# Designing a nanobody against a DNA ligase BRCT domain

The target is the BRCT domain of DNA ligase from Lactobacillus gasseri.

Target sequence: APDNFFKEKTVVLTGKLSDFTRSEFTKKLQDLGAKVTGSVSKKTDYLIYGADAGSKKDKAEKLQVPMLTEQEAIAKIEK

Starting nanobody, numbered sequentially rather than by an antibody scheme: DVQLVESGGGLVQAGGSLRLSCAASGFTSDVIYEYWGRQAPGKGREWVSGINVRKGRAAYASSVKGRFTISRDNAKNTLYLQMNNLKPEDTALYYCARVEELRDGSWKAYWGQGTQVTVSS

The predicted pose of the binder on its target:
Amino acid sequence: APDNFFKEKTVVLTGKLSDFTRSEFTKKLQDLGAKVTGSVSKKTDYLIYGADAGSKKDKAEKLQVPMLTEQEAIAKIEK
Amino acid sequence: DVQLVESGGGLVQAGGSLRLSCAASGFTSDVIYEYWGRQAPGKGREWVSGINVRKGRAAYASSVKGRFTISRDNAKNTLYLQMNNLKPEDTALYYCARVEELRDGSWKAYWGQGTQVTVSS
Repeated sequence: APDNFFKEKTVVLTGKLSDFTRSEFTKKLQDLGAKVTGSVSKKTDYLIYGADAGSKKDKAEKLQVPMLTEQEAIAKIEK
Repeated sequence: DVQLVESGGGLVQAGGSLRLSCAASGFTSDVIYEYWGRQAPGKGREWVSGINVRKGRAAYASSVKGRFTISRDNAKNTLYLQMNNLKPEDTALYYCARVEELRDGSWKAYWGQGTQVTVSS
């Protein structure tokens, strides 16, 4: 199986993305083997966020979930 | 065969400038996004600057904003990074990357091997 940053990771995608639609980005993350969920929890490996991220970004901060901007996440895609 | 080849790296004194190039060849699909990343010794990869080719929009990491300028020459299929006012903390392997949309609507990313930039104090 391909080795990549997002394989078997639980990821939440939130806010307004500037370079891709949320649908496009979600599909790519799922193709890489990530589980994309709608809620932030302590089991979330990464929050990926765009503009106007709102309460999910606040929750990720409180739970100390690592956060990546859309562009930072793109740079972690290894395939 | 598709290929991304970076050039223009080197040793430069702090405060100096370099211009990086990334020549793309062999690609037949539509490019939708291109970017520069960097990796310093012992650190993870960091996004530096990117161009949304479809929208014509550039963006920059906060650490380089105002000092670096990304641009693209469509005729030469070449991506550039003009780096001004370089600092020792800019020392890294700089690589370009290209995102294409495939016919089935999925997208695929490609990377070059990188070019080393070393900024001396």

Every structure and outcome here is a computer prediction, not a bench measurement.

## CDR1 and CDR2 at the target's Ser18–Phe20 loop

How does Tyr33→Arg in the binder affect the favourability of binding?

Result: Predicted favourability drops sharply. In CDR1, Tyr33 rests against target Asp19, Phe20 and Ile74. With arginine, no reliable complex emerges, perhaps because a charge suits this partly greasy patch poorly. The starting design remains the incumbent, the best so far.

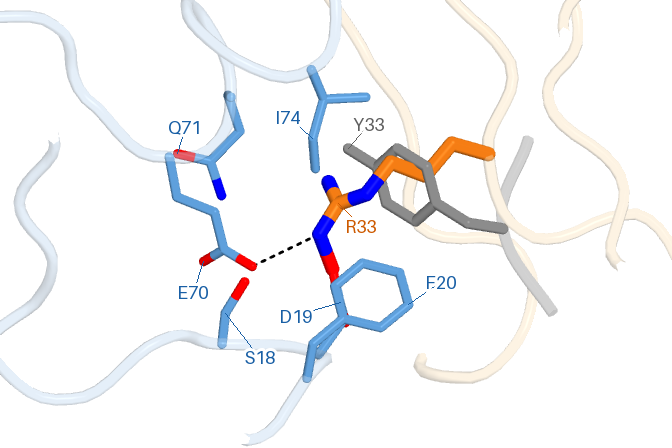
Tyr33→Arg, with the old side chain gray, the new one orange, and target residues including Asp19, Phe20 and Ile74 blue. Only one of the repeated predictions is pictured each time, with dashes for its possible hydrogen bonds; the text follows the consensus of the predictions, so the two can differ.

After Lys55→Arg, how does the binder compare with the incumbent?

Result: It is predicted to bind far worse. Lys55 in CDR2 hydrogen-bonds to the backbone of target Ser18. Arginine keeps the charge but leaves the binder's placement uncertain, so charge alone seems insufficient.

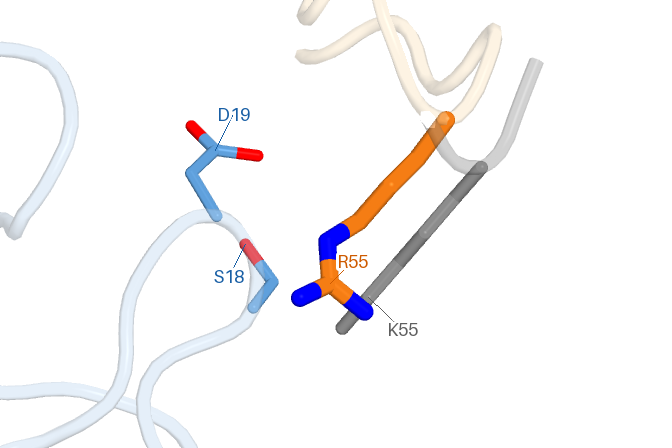
Lys55→Arg beside target Ser18 and Asp19.

Say we make Lys55→Asn instead: gain, loss or no real change?

Result: A large predicted loss, with no dependable binding geometry. Asparagine may be too short to reach target Ser18, though reach cannot explain the arginine result.

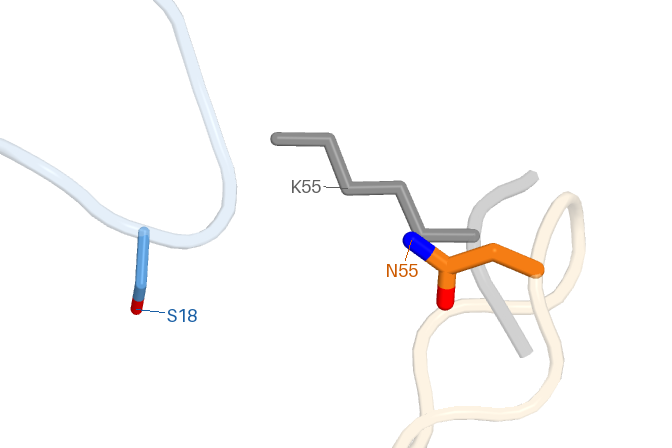
Lys55→Asn, overlaid on the earlier design's pose, near target Ser18.

## CDR3 and CDR1 around target Phe20 and Glu24

Is Trp107→Phe predicted to strengthen or weaken binding?

Result: Predicted to strengthen it, making this design the incumbent. Both CDR3 rings touch target Phe20, Lys28 and Ile77, but phenylalanine trades target Phe25 for Glu24 and Ile74, and may sit better between the helices. The backbone hydrogen bond to target Lys28 survives. Binder Asp104 also gains a salt bridge to target Lys27, while approaching the target's like-charged Asp31.

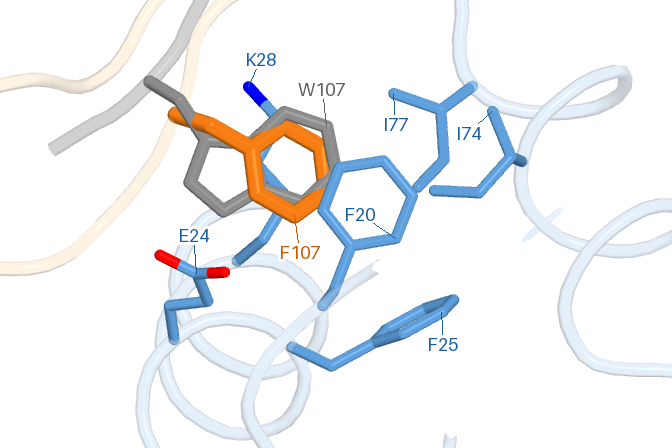
Trp107→Phe among target Phe20, Glu24, Phe25, Lys28, Ile74 and Ile77.

What does Tyr33→Pro do to the favourability of binding?

Result: It falls steeply in the prediction, and the binder has no clear placement. Proline removes the ring that meets target Asp19, Phe20 and Ile74, and may also distort CDR1.

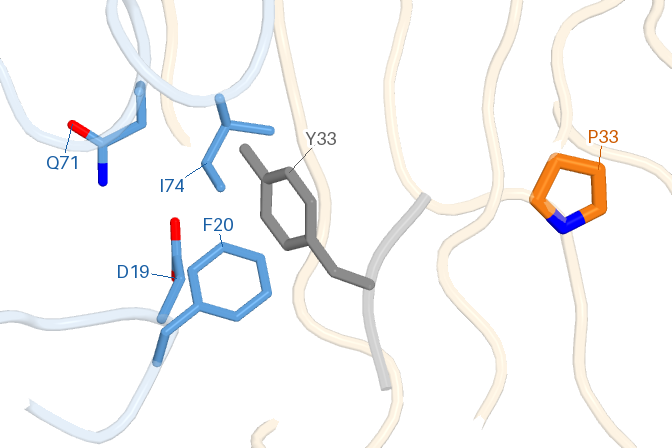
Tyr33→Pro, overlaid on the earlier pose, near target Asp19, Phe20 and Ile74.

Following Glu101→Leu + Asp104→Ser, how does binding compare with the incumbent's?

Result: It is predicted to be far better, and both CDR3 swaps carry forward. Leu101 lies against target Glu24, where Glu101 puts two negative charges together. Ser104 replaces the salt bridge to target Lys27 with a hydrogen bond from its own backbone, and removes an acid near target Asp31. Less repulsion plausibly helps, though neither swap is tested alone.

Elsewhere, binder Arg54 gains a hydrogen bond to target Asp19's backbone, while binder Tyr33 loses touch with target Ile74 and binder Arg45 loses its backbone bond to target Lys76.

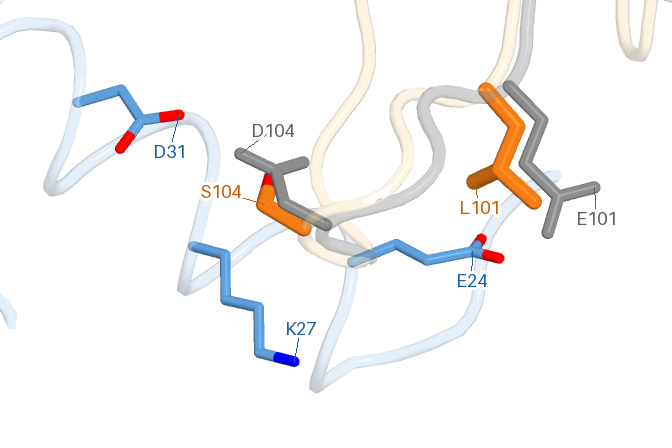
Glu101→Leu + Asp104→Ser beside target Glu24, Lys27 and Asp31.

Suppose we introduce Tyr33→Trp: gain, loss or neither?

Result: A large predicted loss. The incumbent's tyrosine touches target Phe20 and hydrogen-bonds to target Asp19. Tryptophan yields no convincing complex, suggesting that this site needs more than just an aromatic ring.

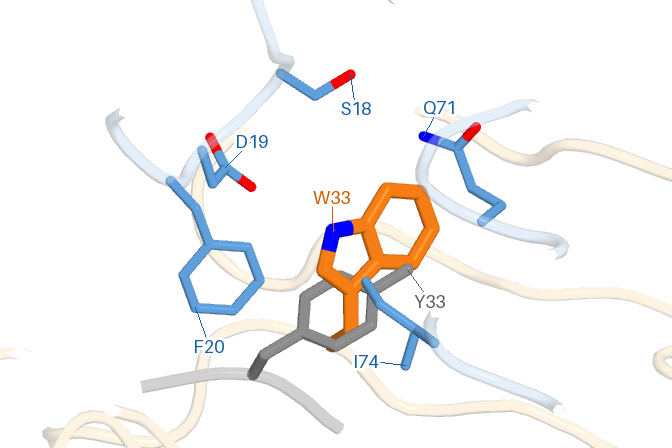
Tyr33→Trp near target Asp19, Phe20 and Ile74.

## CDR3 beside target Lys28

Should we expect Lys108→Glu to strengthen or weaken binding?

Result: It is expected to weaken it. Binder Lys108 only grazes target Lys28 and Lys79, whereas glutamate forms a salt bridge with that Lys28. Other contacts appear too, including binder Phe107 against target Phe25, so the contacts do not explain the decline.

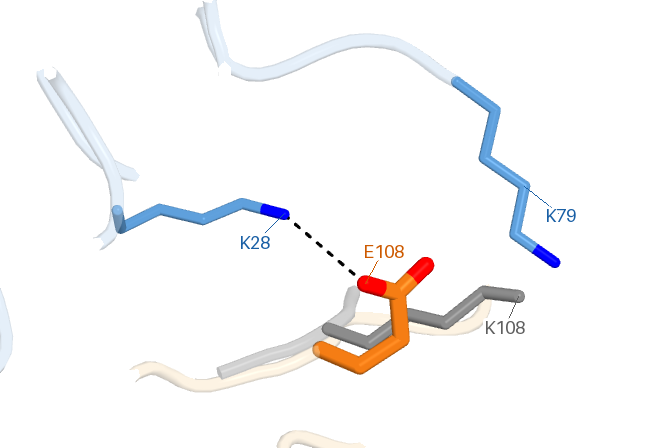
Lys108→Glu with target Lys28 and Lys79.

How does the favourability of binding respond to Phe107→Glu?

Result: Computed favourability plunges. Phe107 nestles among target residues including Phe20, Ile74 and Ile77. Glutamate gives no trustworthy arrangement, probably because it brings a charge into hydrophobic surroundings, close to target Glu24.

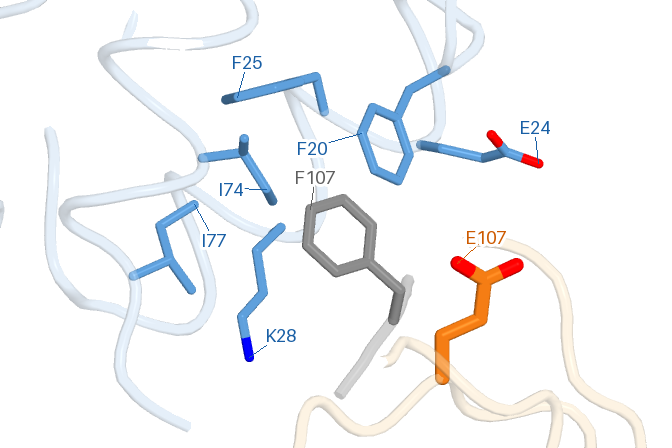
Phe107→Glu, overlaid on the earlier pose, among target Phe20, Glu24, Lys28 and Ile77.

## Hydrogen bonds across the three CDRs

With Asn52→Leu + Ser106→Gly, how does the design compare with the incumbent?

Result: Its modelled binding is far worse, and its placement unresolved. Asn52 in CDR2 hydrogen-bonds to target Asp19 and the Ser18 backbone, and Ser106 in CDR3 to target Asp31 and the Lys28 backbone. Neither replacement has a polar side chain, so either could be responsible.

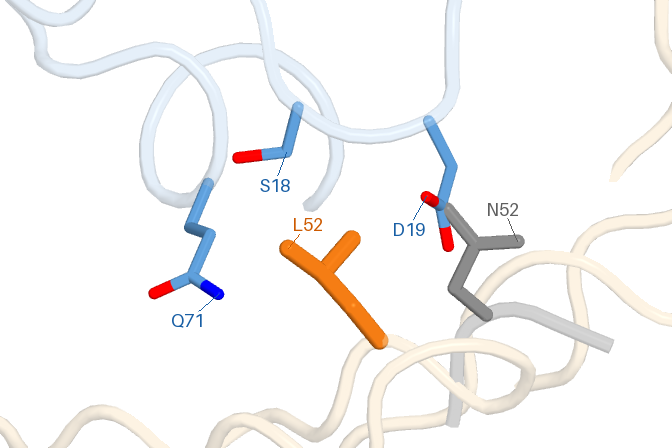
Asn52→Leu near target Ser18, Asp19 and Gln71.

Say we build in Tyr35→Thr: gain, loss or no real change?

Result: A predicted gain, giving a new incumbent. Tyr35 in CDR1 touches target Ala75 and hydrogen-bonds to target Ile74's backbone, while threonine makes no lasting target contact. Binder Arg45 recovers its backbone bond to target Lys76 but stops packing against target Glu78. Shedding bulk may let the surfaces settle together, although the contacts offer no clear reason.

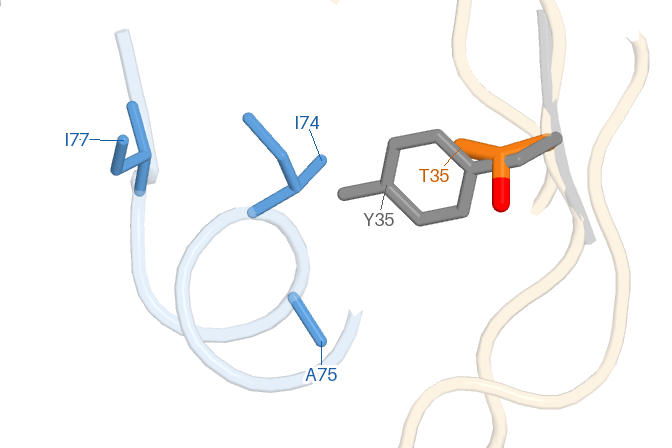
Tyr35→Thr beside target Ile74, Ala75 and Ile77.

Is Asn52→Tyr + Ser106→Gln predicted to tighten or loosen binding?

Result: Predicted to loosen it greatly, with no credible docking. The small originals hydrogen-bond to target Ser18, Asp19 and Asp31. Both replacements can form hydrogen bonds, but either may be too large for the same geometry.

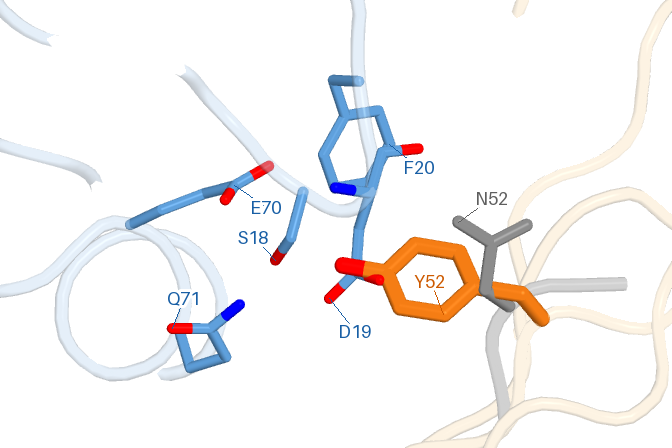
Asn52→Tyr, overlaid on the earlier pose, near target Ser18, Asp19 and Phe20.

## The target's helices and the Ile77–Lys79 tail

How does Ser106→Trp + Phe107→Trp affect the favourability of binding?

Result: It goes far down in the prediction. Binder Ser106 meets target Lys27 and Asp31, while Phe107 occupies the neighbouring hydrophobic patch. The paired tryptophans produce no well-defined complex and may crowd each other. Tryptophan is already the less favoured ring at 107, but each swap's share is unknown.

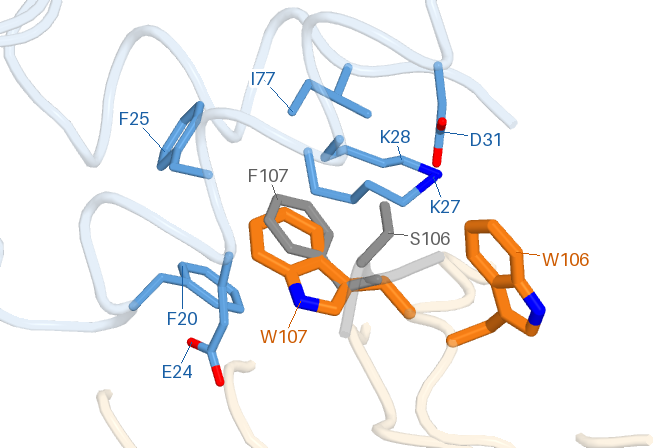
Ser106→Trp + Phe107→Trp among target Phe20, Lys27, Lys28, Asp31 and Ile77.

After Lys108→Thr + Ala109→Val, how does the binder measure up to the incumbent?

Result: It is predicted to bind far worse. Both original CDR3 residues merely brush the target. Thr108 still skims target Lys28, and Val109 now presses on target Ile77. Meanwhile, binder Arg45 loses its backbone bond to target Lys76, and binder Trp111 loses contact with target Glu78, hinting at a shifted framework.

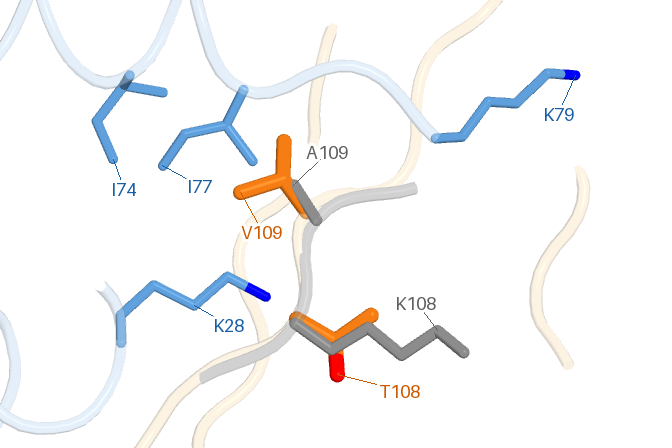
Lys108→Thr + Ala109→Val near target Lys28, Ile77 and Lys79.

Suppose we make Tyr33→Val + Phe107→Tyr: gain, loss or neither?

Result: A large predicted loss, without a reliable bound structure. Both original rings touch target Phe20 and Ile74. Valine removes one ring and tyrosine adds a hydroxyl to the other, and either could spoil the packing.

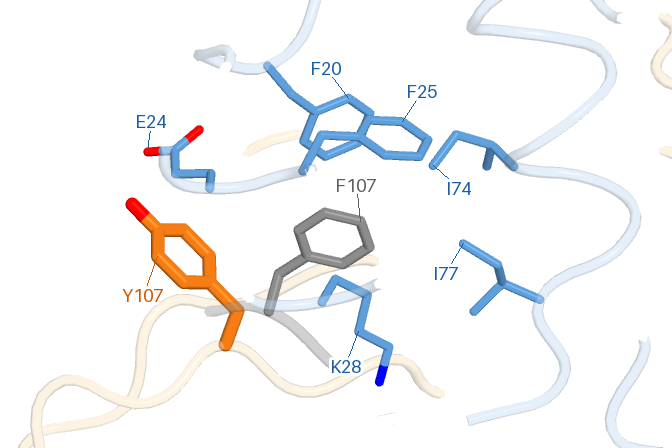
Phe107→Tyr, overlaid on the earlier pose, among target Phe20, Phe25, Ile74 and Ile77.

Is Ala109→Val alone predicted to strengthen or weaken binding?

Result: Predicted to weaken it greatly, even with binder Lys108 intact. Valine turns alanine's glancing contact with target Ile77 into packing, and binder Trp111 reaches that residue too, but binder Arg45 loses a hydrogen bond to target Ala75's backbone. Extra bulk here may disturb the fit nearby.

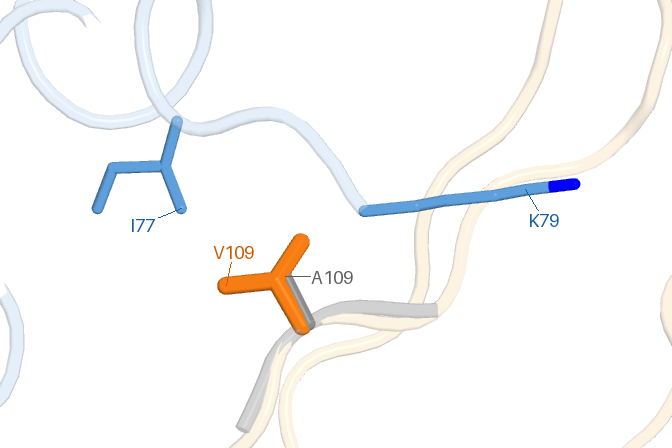
Ala109→Val beside target Ile77 and Lys79.

What happens to the favourability of binding with Lys108→Trp + Ala109→Pro?

Result: Predicted favourability drops a long way. Faint contacts become packing, with tryptophan on target Lys79 and proline on target Ile77, and binder Lys55 regains its bond to target Ser18. However, binder Arg54, Ser104 and Phe107 lose contacts with target Asp19, Lys27 and Glu24 respectively, possibly because CDR3 shifts.

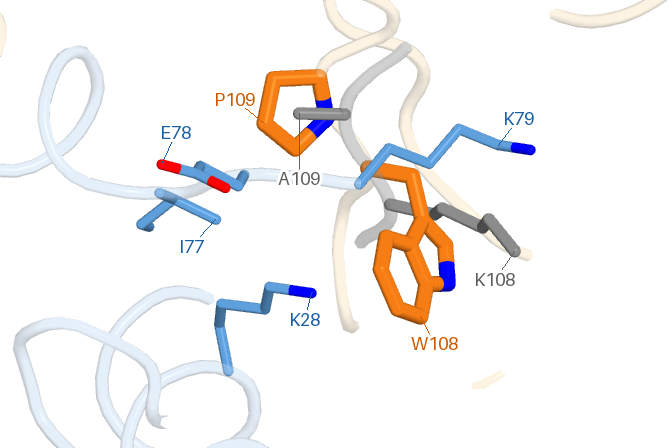
Lys108→Trp + Ala109→Pro near target Lys28, Ile77, Glu78 and Lys79.

Following Phe107→Lys, how does the design compare with the incumbent?

Result: It is expected to bind far worse, and no clear binding mode appears. Like glutamate, lysine substitutes a charged chain for the ring among target Phe20, Phe25, Ile74 and Ile77. This patch seems to disfavour either charge.

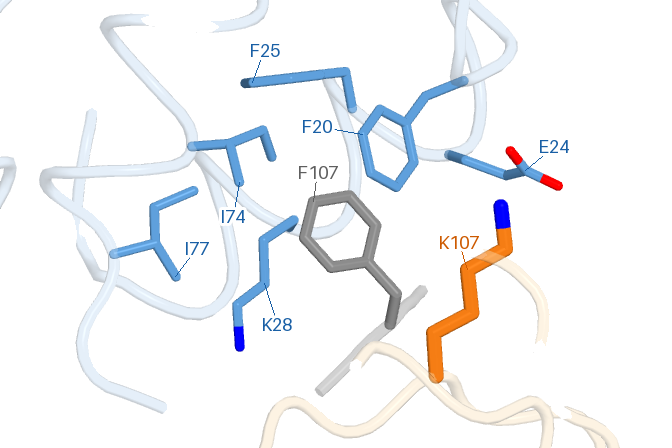
Phe107→Lys, overlaid on the earlier pose, among target Phe20, Phe25, Lys28 and Ile77.

## The whole interface

The best design carries Tyr35→Thr + Glu101→Leu + Asp104→Ser + Trp107→Phe. It is predicted to bind far better than the start, with a confidently modelled interface.

Final sequence: DVQLVESGGGLVQAGGSLRLSCAASGFTSDVIYETWGRQAPGKGREWVSGINVRKGRAAYASSVKGRFTISRDNAKNTLYLQMNNLKPEDTALYYCARVELLRSGSFKAYWGQGTQVTVSS

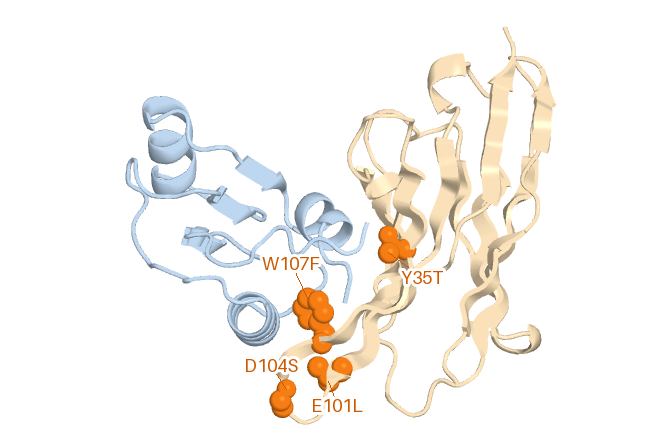
The final complex, with the target pale blue, the binder pale orange and the side chains that differ from the start as orange spheres.

The predictions favour two binder rings, Tyr33 and Phe107, on the hydrophobic surface around target Phe20 and Ile74. Small polar residues flank them: binder Asn52 at target Asp19 and binder Ser106 at target Asp31, though both are changed only in paired swaps. Framework Arg45 and Trp111 meet the target's Ala75–Glu78 stretch.

They also favour the uncharged binder pair Leu101 and Ser104 near target Glu24 and Asp31, threonine over tyrosine at 35, and a small alanine at 109. Lysine is preferred at binder positions 55 and 108, for reasons the contacts leave unclear.

The models argue against replacing Tyr33, charging position 107, enlarging position 109, or facing the target's acids with more acids. Added contacts are no guarantee either: here a new salt bridge or extra packing can accompany weaker predicted binding.